Substitutions in a minibinder against an HdeA/HdeB family protein

The target was an HdeA/HdeB family protein from Paracoccus solventivorans.

Target sequence: MMRNLLFACLLAALGLWPALPAHAQAVNDYPTETRVEYALACMAVNGETPESLRRCSCAIDAIADVLPYDSYVQAETVLRMRQTTGERSAMFRGSPVMEALVAELHRAEAEAEILCF

Starting binder sequence: RRRRRRRRRRRRGGSASRIALIRRILFFRFLAKLKWAIEEFRPELESYIDELERLARSGPIDEEAIRRILKKIYRLFRRIKRAIRRKRRKKKKR

Structure prediction before any mutation:
Amino acid sequence: MMRNLLFACLLAALGLWPALPAHAQAVNDYPTETRVEYALACMAVNGETPESLRRCSCAIDAIADVLPYDSYVQAETVLRMRQTTGERSAMFRGSPVMEALVAELHRAEAEAEILCF
Amino acid sequence: RRRRRRRRRRRRGGSASRIALIRRILFFRFLAKLKWAIEEFRPELESYIDELERLARSGPIDEEAIRRILKKIYRLFRRIKRAIRRKRRKKKKR
């Protein structure tokens, strides 16, 4: 009885675990509007050509592969608030939590640069 | 092998510059939208900033509370964007 439950748990973990990550990795949780906004900004830097569209689309997809949308949102908010709150911007620069969020985003962007450009 | 990796990093030194330029464009497009609606939404935005300041003073770092407020600020940005779109549609119909 207990042996069969242990085998079922082990088999479920081994069999389902690889399938579940593959399924999750195939799902991009970024809204279309967010992905388009990034690609448009990226094309403004790289040129408005079909080649740039391909590379910029690759870039946001690569970011999405390694950075959950919630983390992107939180980091993006920190970056925007650093530049829009004048005197109050210091609180968005001194927080270890906020610095870690921004660093995670910059790492994802650097990874996308390597993969797509 | 090590020299190839360092050369790739040097050739991609412009990646930090490119990323910074992309960030600047995203910010300027956001700022243009923000200019229209900031007065309407200022009290709510300032209440979120006030809460972040309170959390910073309150002792132990509450990471989850900070993340929650950052998400609320982002949702406020989306509401601002929708308000601007609504105003632009009204202007076009006139």
């Amino acid at each position: 009885m207990m042996r069969n439950l242990l085998f079922a748990c082990l088999l479920a973990a081994l069999g389902l675990w690889p399938a579940l990550p593959a399924h999750a990795q195939a799902v991009n949780d970024y809204p279309t509007e967010t992905r388009v906004e990034y690609a448009l900004a990226c094309m403004a830097v790289n040129g408005e050509t079909p080649e740039s569209l391909r590379r910029c689309s690759c870039a946001i997809d690569a970011i999405a592969d390694v950075l959950p949308y919630d983390s992107y949102v939180q980091a993006e908010t920190v970056l925007r608030m650093r530049q829009t709150t004048g005197e109050r911007s210091a609180m968005f620069r001194g927080s270890p939590v906020m610095e870690a969020l921004v660093a995670e985003l910059h790492r994802a962007e650097a990874e996308a640069e390597i993969l797509c450009f | 092998r090590r020299r190839r990796r360092r050369r790739r990093r040097r050739r991609r030194g412009g990646s930090a510059s490119r990323i910074a330029l992309i960030r600047r464009i995203l910010f300027f497009r956001f700022l243009a939208k923000l200019k229209w609606a900031i007065e309407e939404f200022r009290p709510e935005l300032e209440s979120y900033i006030d809460e972040l300041e309170r959390l910073a003073r309150s002792g132990p770092i509450d990471e989850e509370a900070i993340r929650r407020i950052l998400k609320k600020i982002y949702r406020l940005f989306r509401r601002i964007k929708r308000a601007i779109r609504r105003k632009r549609r009204k202007k076009k119909k006139r």

All structures and rankings were predicted by a model, and none was measured.

Round 1 changed the binder's second helix, with R to H at position 67 and Y to W at position 74. R67 had hydrogen-bonded to target Q74 and touched L101, while Y74 lay against target V73. The variant ranked far worse than the starting design, which remained the baseline. It could not be placed reliably on the target, so no contacts explained the drop.

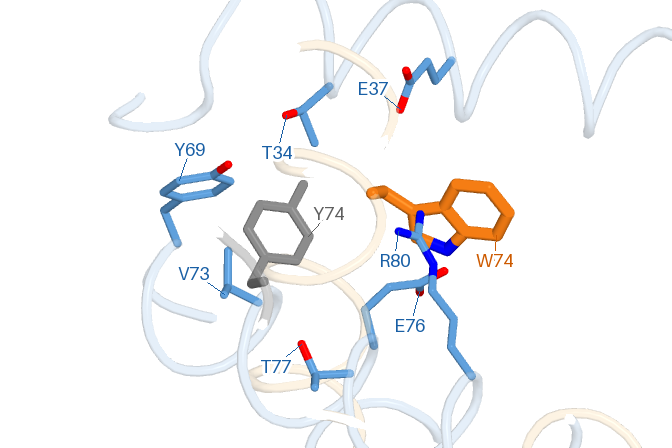
Y to W at position 74, overlaid on the baseline pose near target Y69, V73 and T77, with the old side chain gray, the new one orange and target residues blue. Dashes in these pictures mark polar contacts in a single prediction; a bond that most other predictions lack is treated as absent in the text.

Round 2 combined I to L at position 49 with K to I at position 71. I49 had nestled against target M81, R88 and F92, and K71 had formed a salt bridge with target D70. The pair ranked far worse, and its binding mode was uncertain. Leucine branches differently from isoleucine and may have fitted less well, but its effect was not isolated.

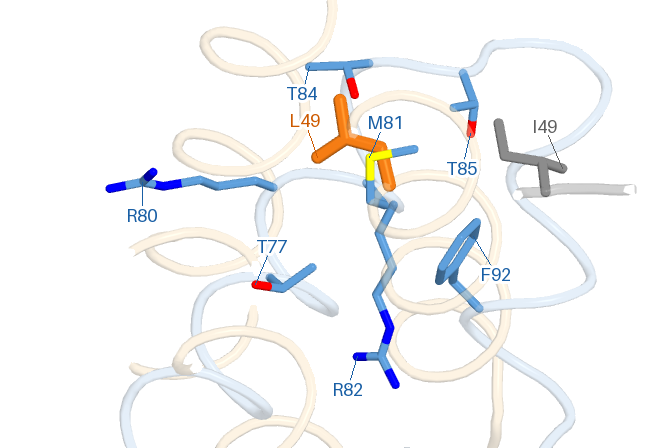
I to L at position 49, overlaid on the baseline pose near target M81 and F92.

In round 3, I to L at position 49 came with E to D at position 46, where the glutamate had grazed target R88. This too ranked far worse, with no dependable pose. Suspicion fell on the shared leucine, although the shorter acid could have contributed.

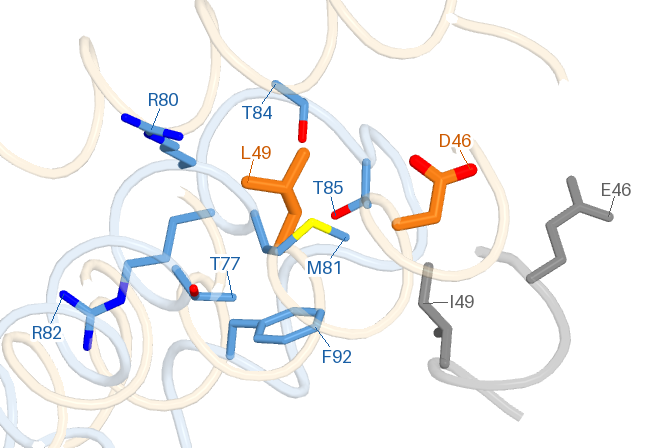
I to L at position 49 and E to D at position 46, overlaid on the baseline pose near target M81, T85 and F92.

Round 4 introduced I to M at position 22 and R to M at position 29 in the first helix. I22 had rested on target Y38, C42 and V45, and R29 had hydrogen-bonded to the backbone of target L40. The ranking was far worse. M22 kept its neighbors and added target A41, but M29 made no lasting contact, and binder R18 and L26 lost some packing. The longer methionine at 22 or the lost contact at 29 may have unsettled the helix.

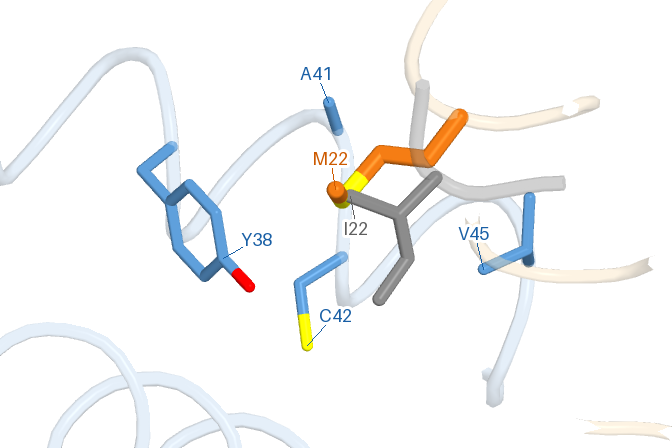
I to M at position 22, beside target Y38, A41, C42 and V45.

Round 5 paired R to K at position 12, which had no stable target partner, with R to H at position 67, which met target Q74 and L101. The result ranked far worse. K12 stayed clear of the target and H67 retained both partners, yet binder R18, F30 and I49 each lost packing. Histidine, also present in round 1, was the likelier cause, though its own contacts did not show why.

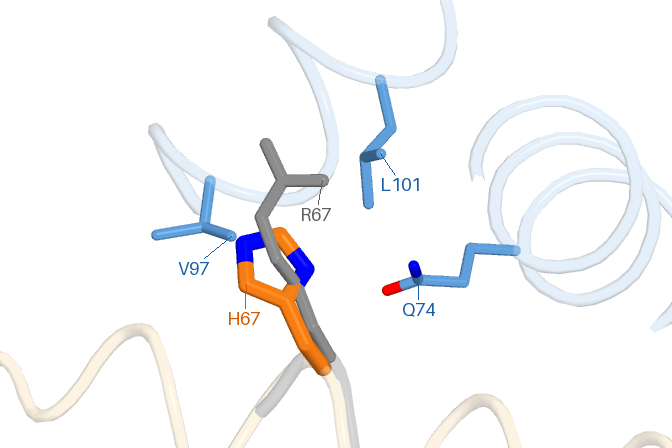
R to H at position 67, near target Q74, V97 and L101.

The substitutions in round 6 were I to F at position 66 and K to W at position 81. I66 had touched target V97 and M98, while K81 had formed salt bridges with target E33 and E37. This variant ranked far worse and had no trustworthy placement. The bulky rings may have been hard to accommodate.

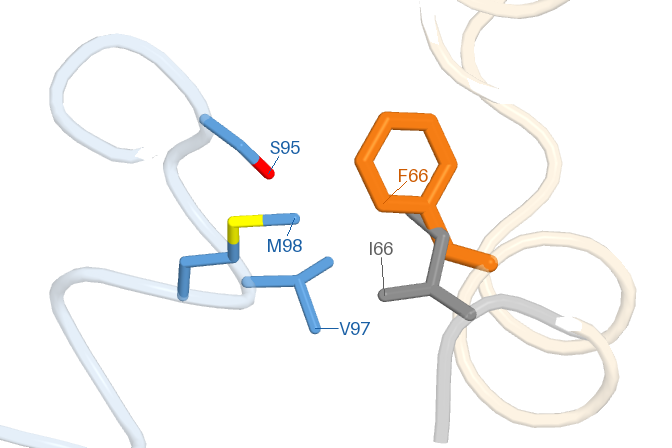
I to F at position 66, near target S95, V97 and M98.

Round 7 made R to D at position 23 and K to Y at position 81. Both original residues had paired with target acids, R23 with E76 and E109, and K81 with E33 and E37. The design ranked far worse. Y81 found no regular partner, while D23 placed a negative charge beside target E76 and E109, probably turning attraction into repulsion.

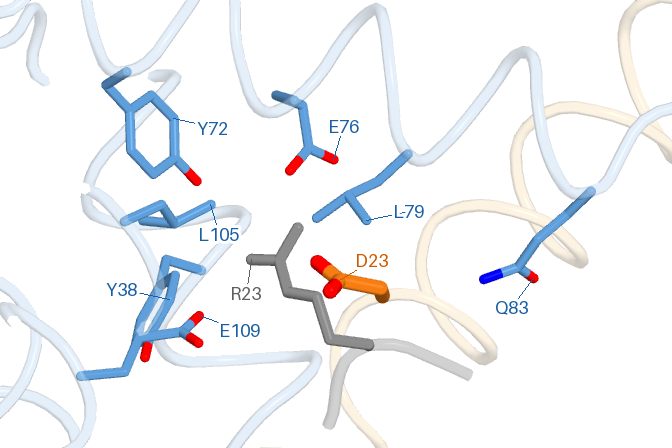
R to D at position 23, among target E76, L79 and E109.

Round 8 brought E to R at position 46 and F to L at position 77. E46 had lain at the edge of target R88, and F77 had covered target R80 and M81. The combination ranked far worse, and its pose was unresolved. A positive charge near target R88 and the loss of the aromatic ring were both plausible causes.

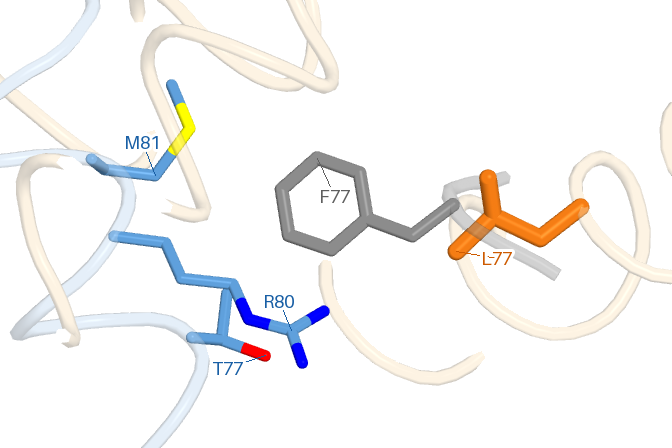
F to L at position 77, overlaid on the baseline pose near target T77, R80 and M81.

In round 9, R to K at position 8 accompanied F to N at position 30. R8 had no persistent target contact, whereas F30 had leaned on target R80. The ranking was far worse, with no reliable complex to inspect. Exchanging an interface ring for a small polar amide seemed the more likely cost.

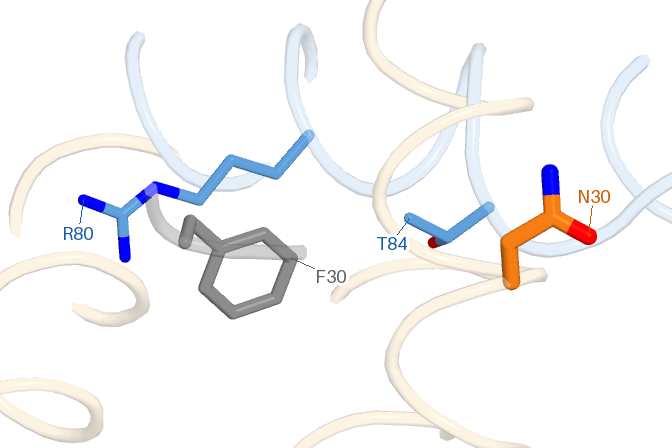
F to N at position 30, overlaid on the baseline pose near target R80 and T84.

Round 10 tested R to Q at position 23 and L to N at position 26. R23 had bridged target E76 and E109, and L26 had sat against target Y38 and A41. The variant ranked far worse and could not be positioned with confidence. Neutral amides presumably replaced neither the charge pairing nor the hydrophobic contact.

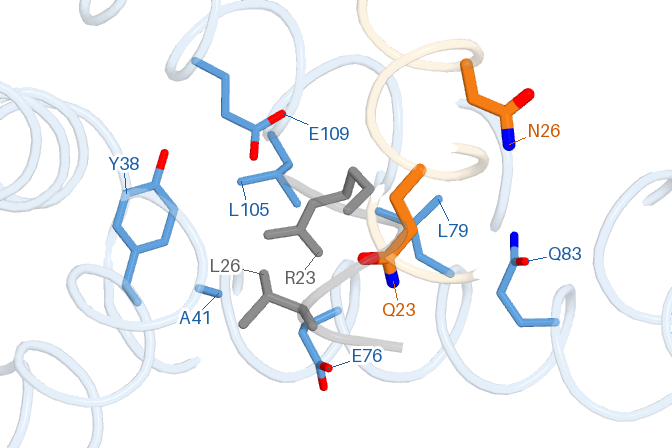
R to Q at position 23 and L to N at position 26, near target Y38, A41, E76 and E109.

Round 11 combined F to V at position 27 with K to Q at position 81. F27 had touched target Q83 and T84, and K81 had paired with target E33 and E37. The design ranked better and became the baseline, carrying both substitutions forward. V27 met target L79 and Q83, and binder I22 gained target A41. Q81 had no consistent partner, and contacts with target M98 and the L40 backbone were also lost elsewhere. The compact valine may have let the first helix sit better, but neither substitution was tested alone.

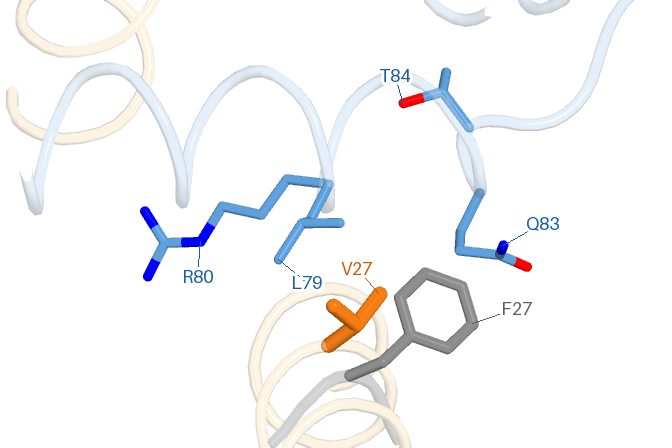
F to V at position 27, beside target L79, Q83 and T84.

Round 12 applied L to R at position 21 and R to Q at position 23. L21 had contacted target V45, and R23 now hydrogen-bonded to target Y72 as well as bridging E76 and E109. The variant ranked worse than the new baseline. R21 still reached V45, and Q23 hydrogen-bonded to E109, which was probably a poor exchange for the arginine's salt bridges.

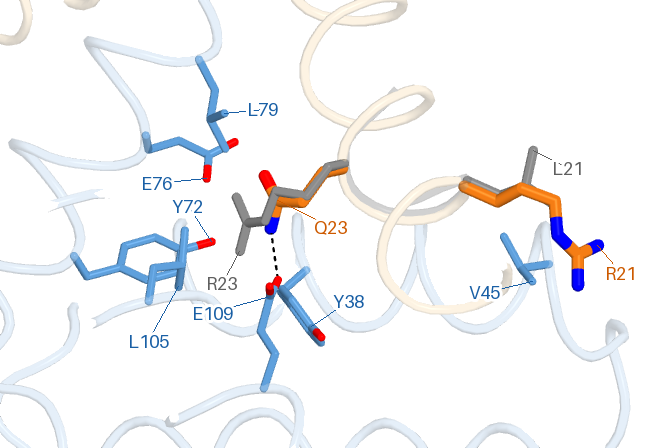
R to Q at position 23 and L to R at position 21, near target V45, Y72, E76 and E109.

Round 13 shortened two side chains, with I to V at position 25 and E to A at position 46. I25 had rested on target A41, and E46 had only brushed target R88. The pair ranked worse. Both replacements kept the same neighbors, so the contacts left the result unexplained.

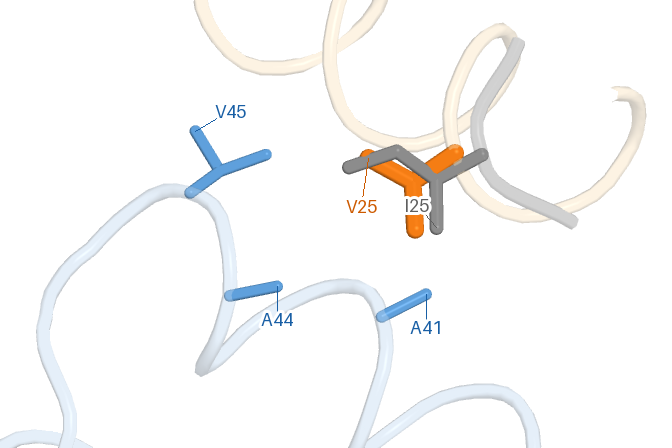
I to V at position 25, near target A41, A44 and V45.

Round 14 made K to I at position 71 and Y to N at position 74. K71 had held a salt bridge to target D70, while Y74 had hydrogen-bonded to target Y69 and touched V73. This variant ranked better, and both substitutions joined the baseline. I71 lay across target V73 and Q74, N74 retained V73, and binder R67 gained a backbone hydrogen bond with target Q74. A closer fit of the second helix may have outweighed the lost polar contacts. The same isoleucine had appeared in round 2, so its partner substitution or the surrounding design evidently mattered.

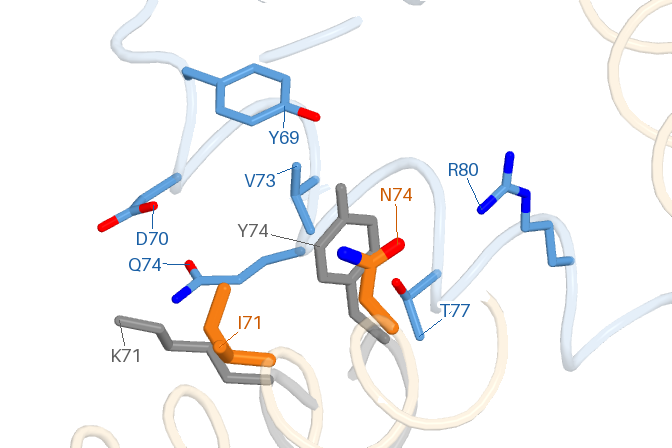
Y to N at position 74 and K to I at position 71, beside target Y69, D70, V73 and Q74.

In round 15, I to L at position 22 came with L to N at position 52. I22 had fitted among target Y38, A41, C42 and V45, and L52 among target M91, F92 and M98. The design ranked far worse. L22 lost V45, N52 traded its packing for a hydrogen bond to the M91 backbone, and binder I71 lost its contacts. Placing a polar amide against a hydrophobic patch was a likely cost, possibly compounded by the altered branching at 22.

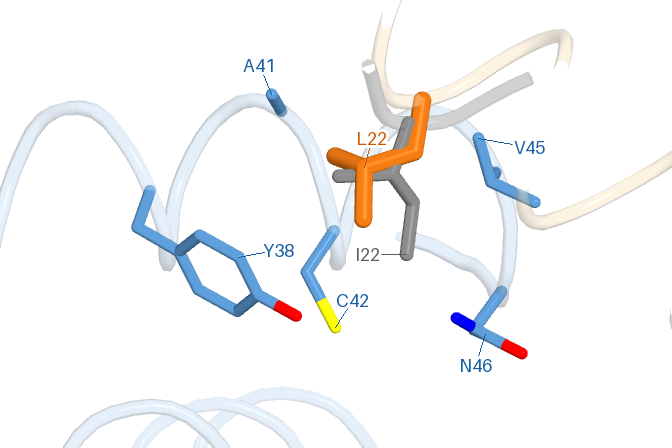
I to L at position 22, near target Y38, A41, C42 and V45.

Round 16 introduced R to A at position 11 and R to K at position 67. R11 had skimmed target F117, and R67 had hydrogen-bonded to target S71 and Q74. The ranking was essentially unchanged, and the baseline was kept. A11 made no regular contact. K67 lost the side-chain hydrogen bonds but preserved the backbone bond and touched target Q74 and L101, suggesting that a long, flexible, basic residue sufficed.

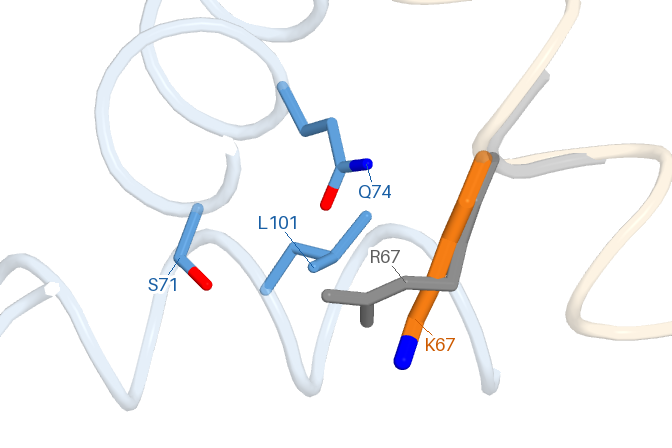
R to K at position 67, beside target S71, Q74 and L101.

Round 17 replaced two rings, with F to G at position 28 and F to M at position 30. F28 had not engaged the target consistently, while F30 had lain on target R80. The result ranked worse. M30 still touched R80, but binder K33 lost a salt bridge to target E37. Glycine may have loosened the helix, or methionine may have covered the arginine less well than a flat ring.

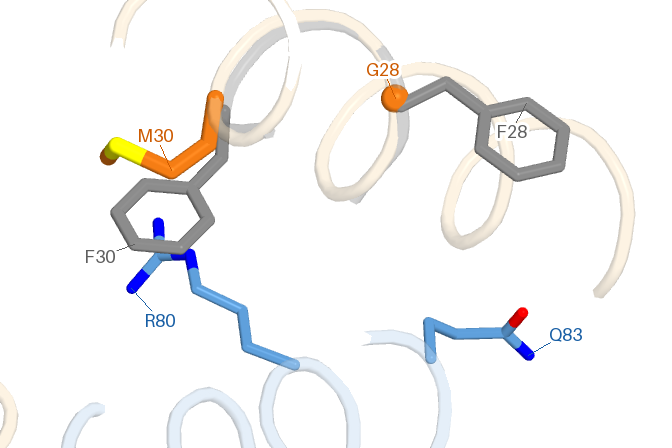
F to M at position 30 and F to G at position 28, with target R80 and Q83.

Round 18 paired E to D at position 46 with F to Y at position 77. In this baseline E46 formed a salt bridge with target R88, and F77 pressed against target R80 and M81. The variant ranked far worse. D46 kept the bridge, but Y77 left M81 and scarcely reached R80, while binder R78 came close to that like-charged arginine. The added hydroxyl may have displaced the ring, although the aspartate, also present in round 3, could not be cleared.

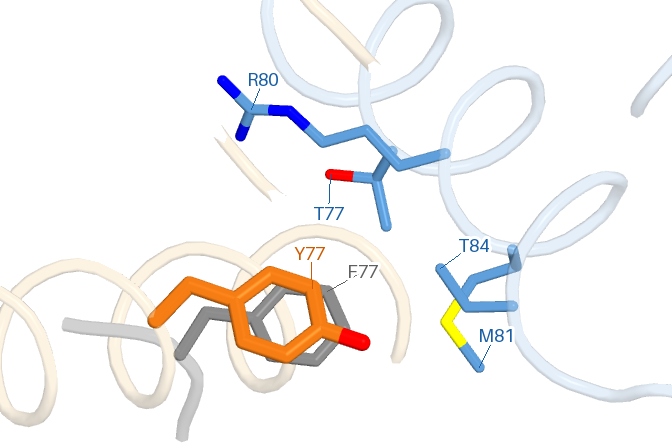
F to Y at position 77, near target T77, R80 and M81.

Round 19 combined R to E at position 23 with I to L at position 49. R23 had engaged target Y72, E76, L79 and E109, and I49 had touched target M81, R88 and F92. The pair ranked worse. E23 kept L79 and hydrogen-bonded to target H106, while L49 extended its contacts to target T85 and M91. These additions apparently did not offset the lost salt bridges, and the leucine may itself have carried a cost.

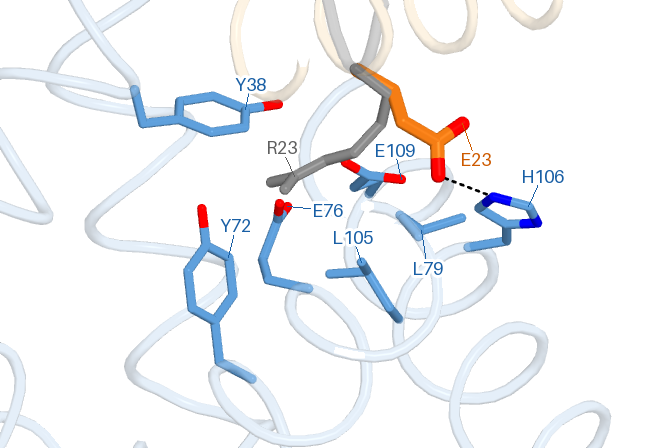
R to E at position 23, among target E76, L79, H106 and E109.

The best design overall came from round 14 and ranked better than the start, with a confidently predicted interface. It carried F to V at position 27, K to I at position 71, Y to N at position 74 and K to Q at position 81.

Final binder sequence: RRRRRRRRRRRRGGSASRIALIRRILVFRFLAKLKWAIEEFRPELESYIDELERLARSGPIDEEAIRRILIKINRLFRRIQRAIRRKRRKKKKR

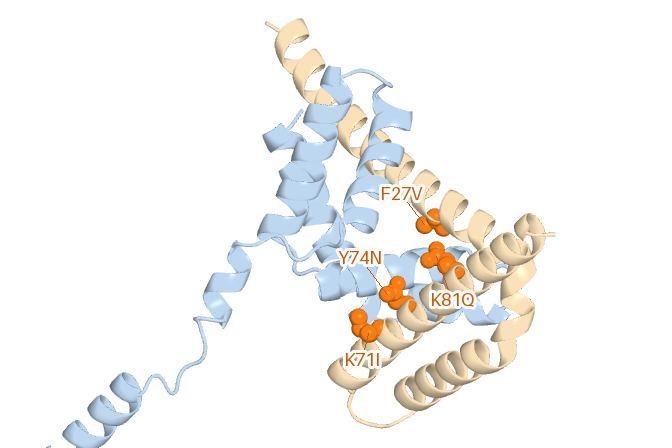
The final complex, with the target pale blue, the binder pale orange and the substituted side chains as orange spheres.

On the binder's first helix, the predictions favored arginine at position 23, facing target E76 and E109, with hydrophobic residues around it. Binder I22, I25 and L26 covered the target surface at Y38, A41 and V45, a compact V27 met target L79, and the ring of F30 lay on target R80. Further along, binder I49 and L52 occupied the patch formed by target M81, M91, F92 and M98, while acids at 46, 50 and 53 paired with target R88. On the second helix, the favored residues were arginine or lysine at 67 beside target Q74, isoleucine at 71 together with asparagine at 74 over target V73, and phenylalanine at 77 against target R80 and M81. The salt bridges from positions 71 and 81 were dispensable.

The predictions disfavored acids or glutamine at 23, asparagine at 26, 30 or 52, histidine at 67, and added aromatic bulk at 66, 74 or 81. Even conservative replacements of binder I22, I49 and F77 appeared only in variants that ranked worse. Because substitutions always came in pairs, these preferences remained inferences, but together they pointed to keeping the positive charge at 23 and the exact shapes of the central hydrophobic side chains.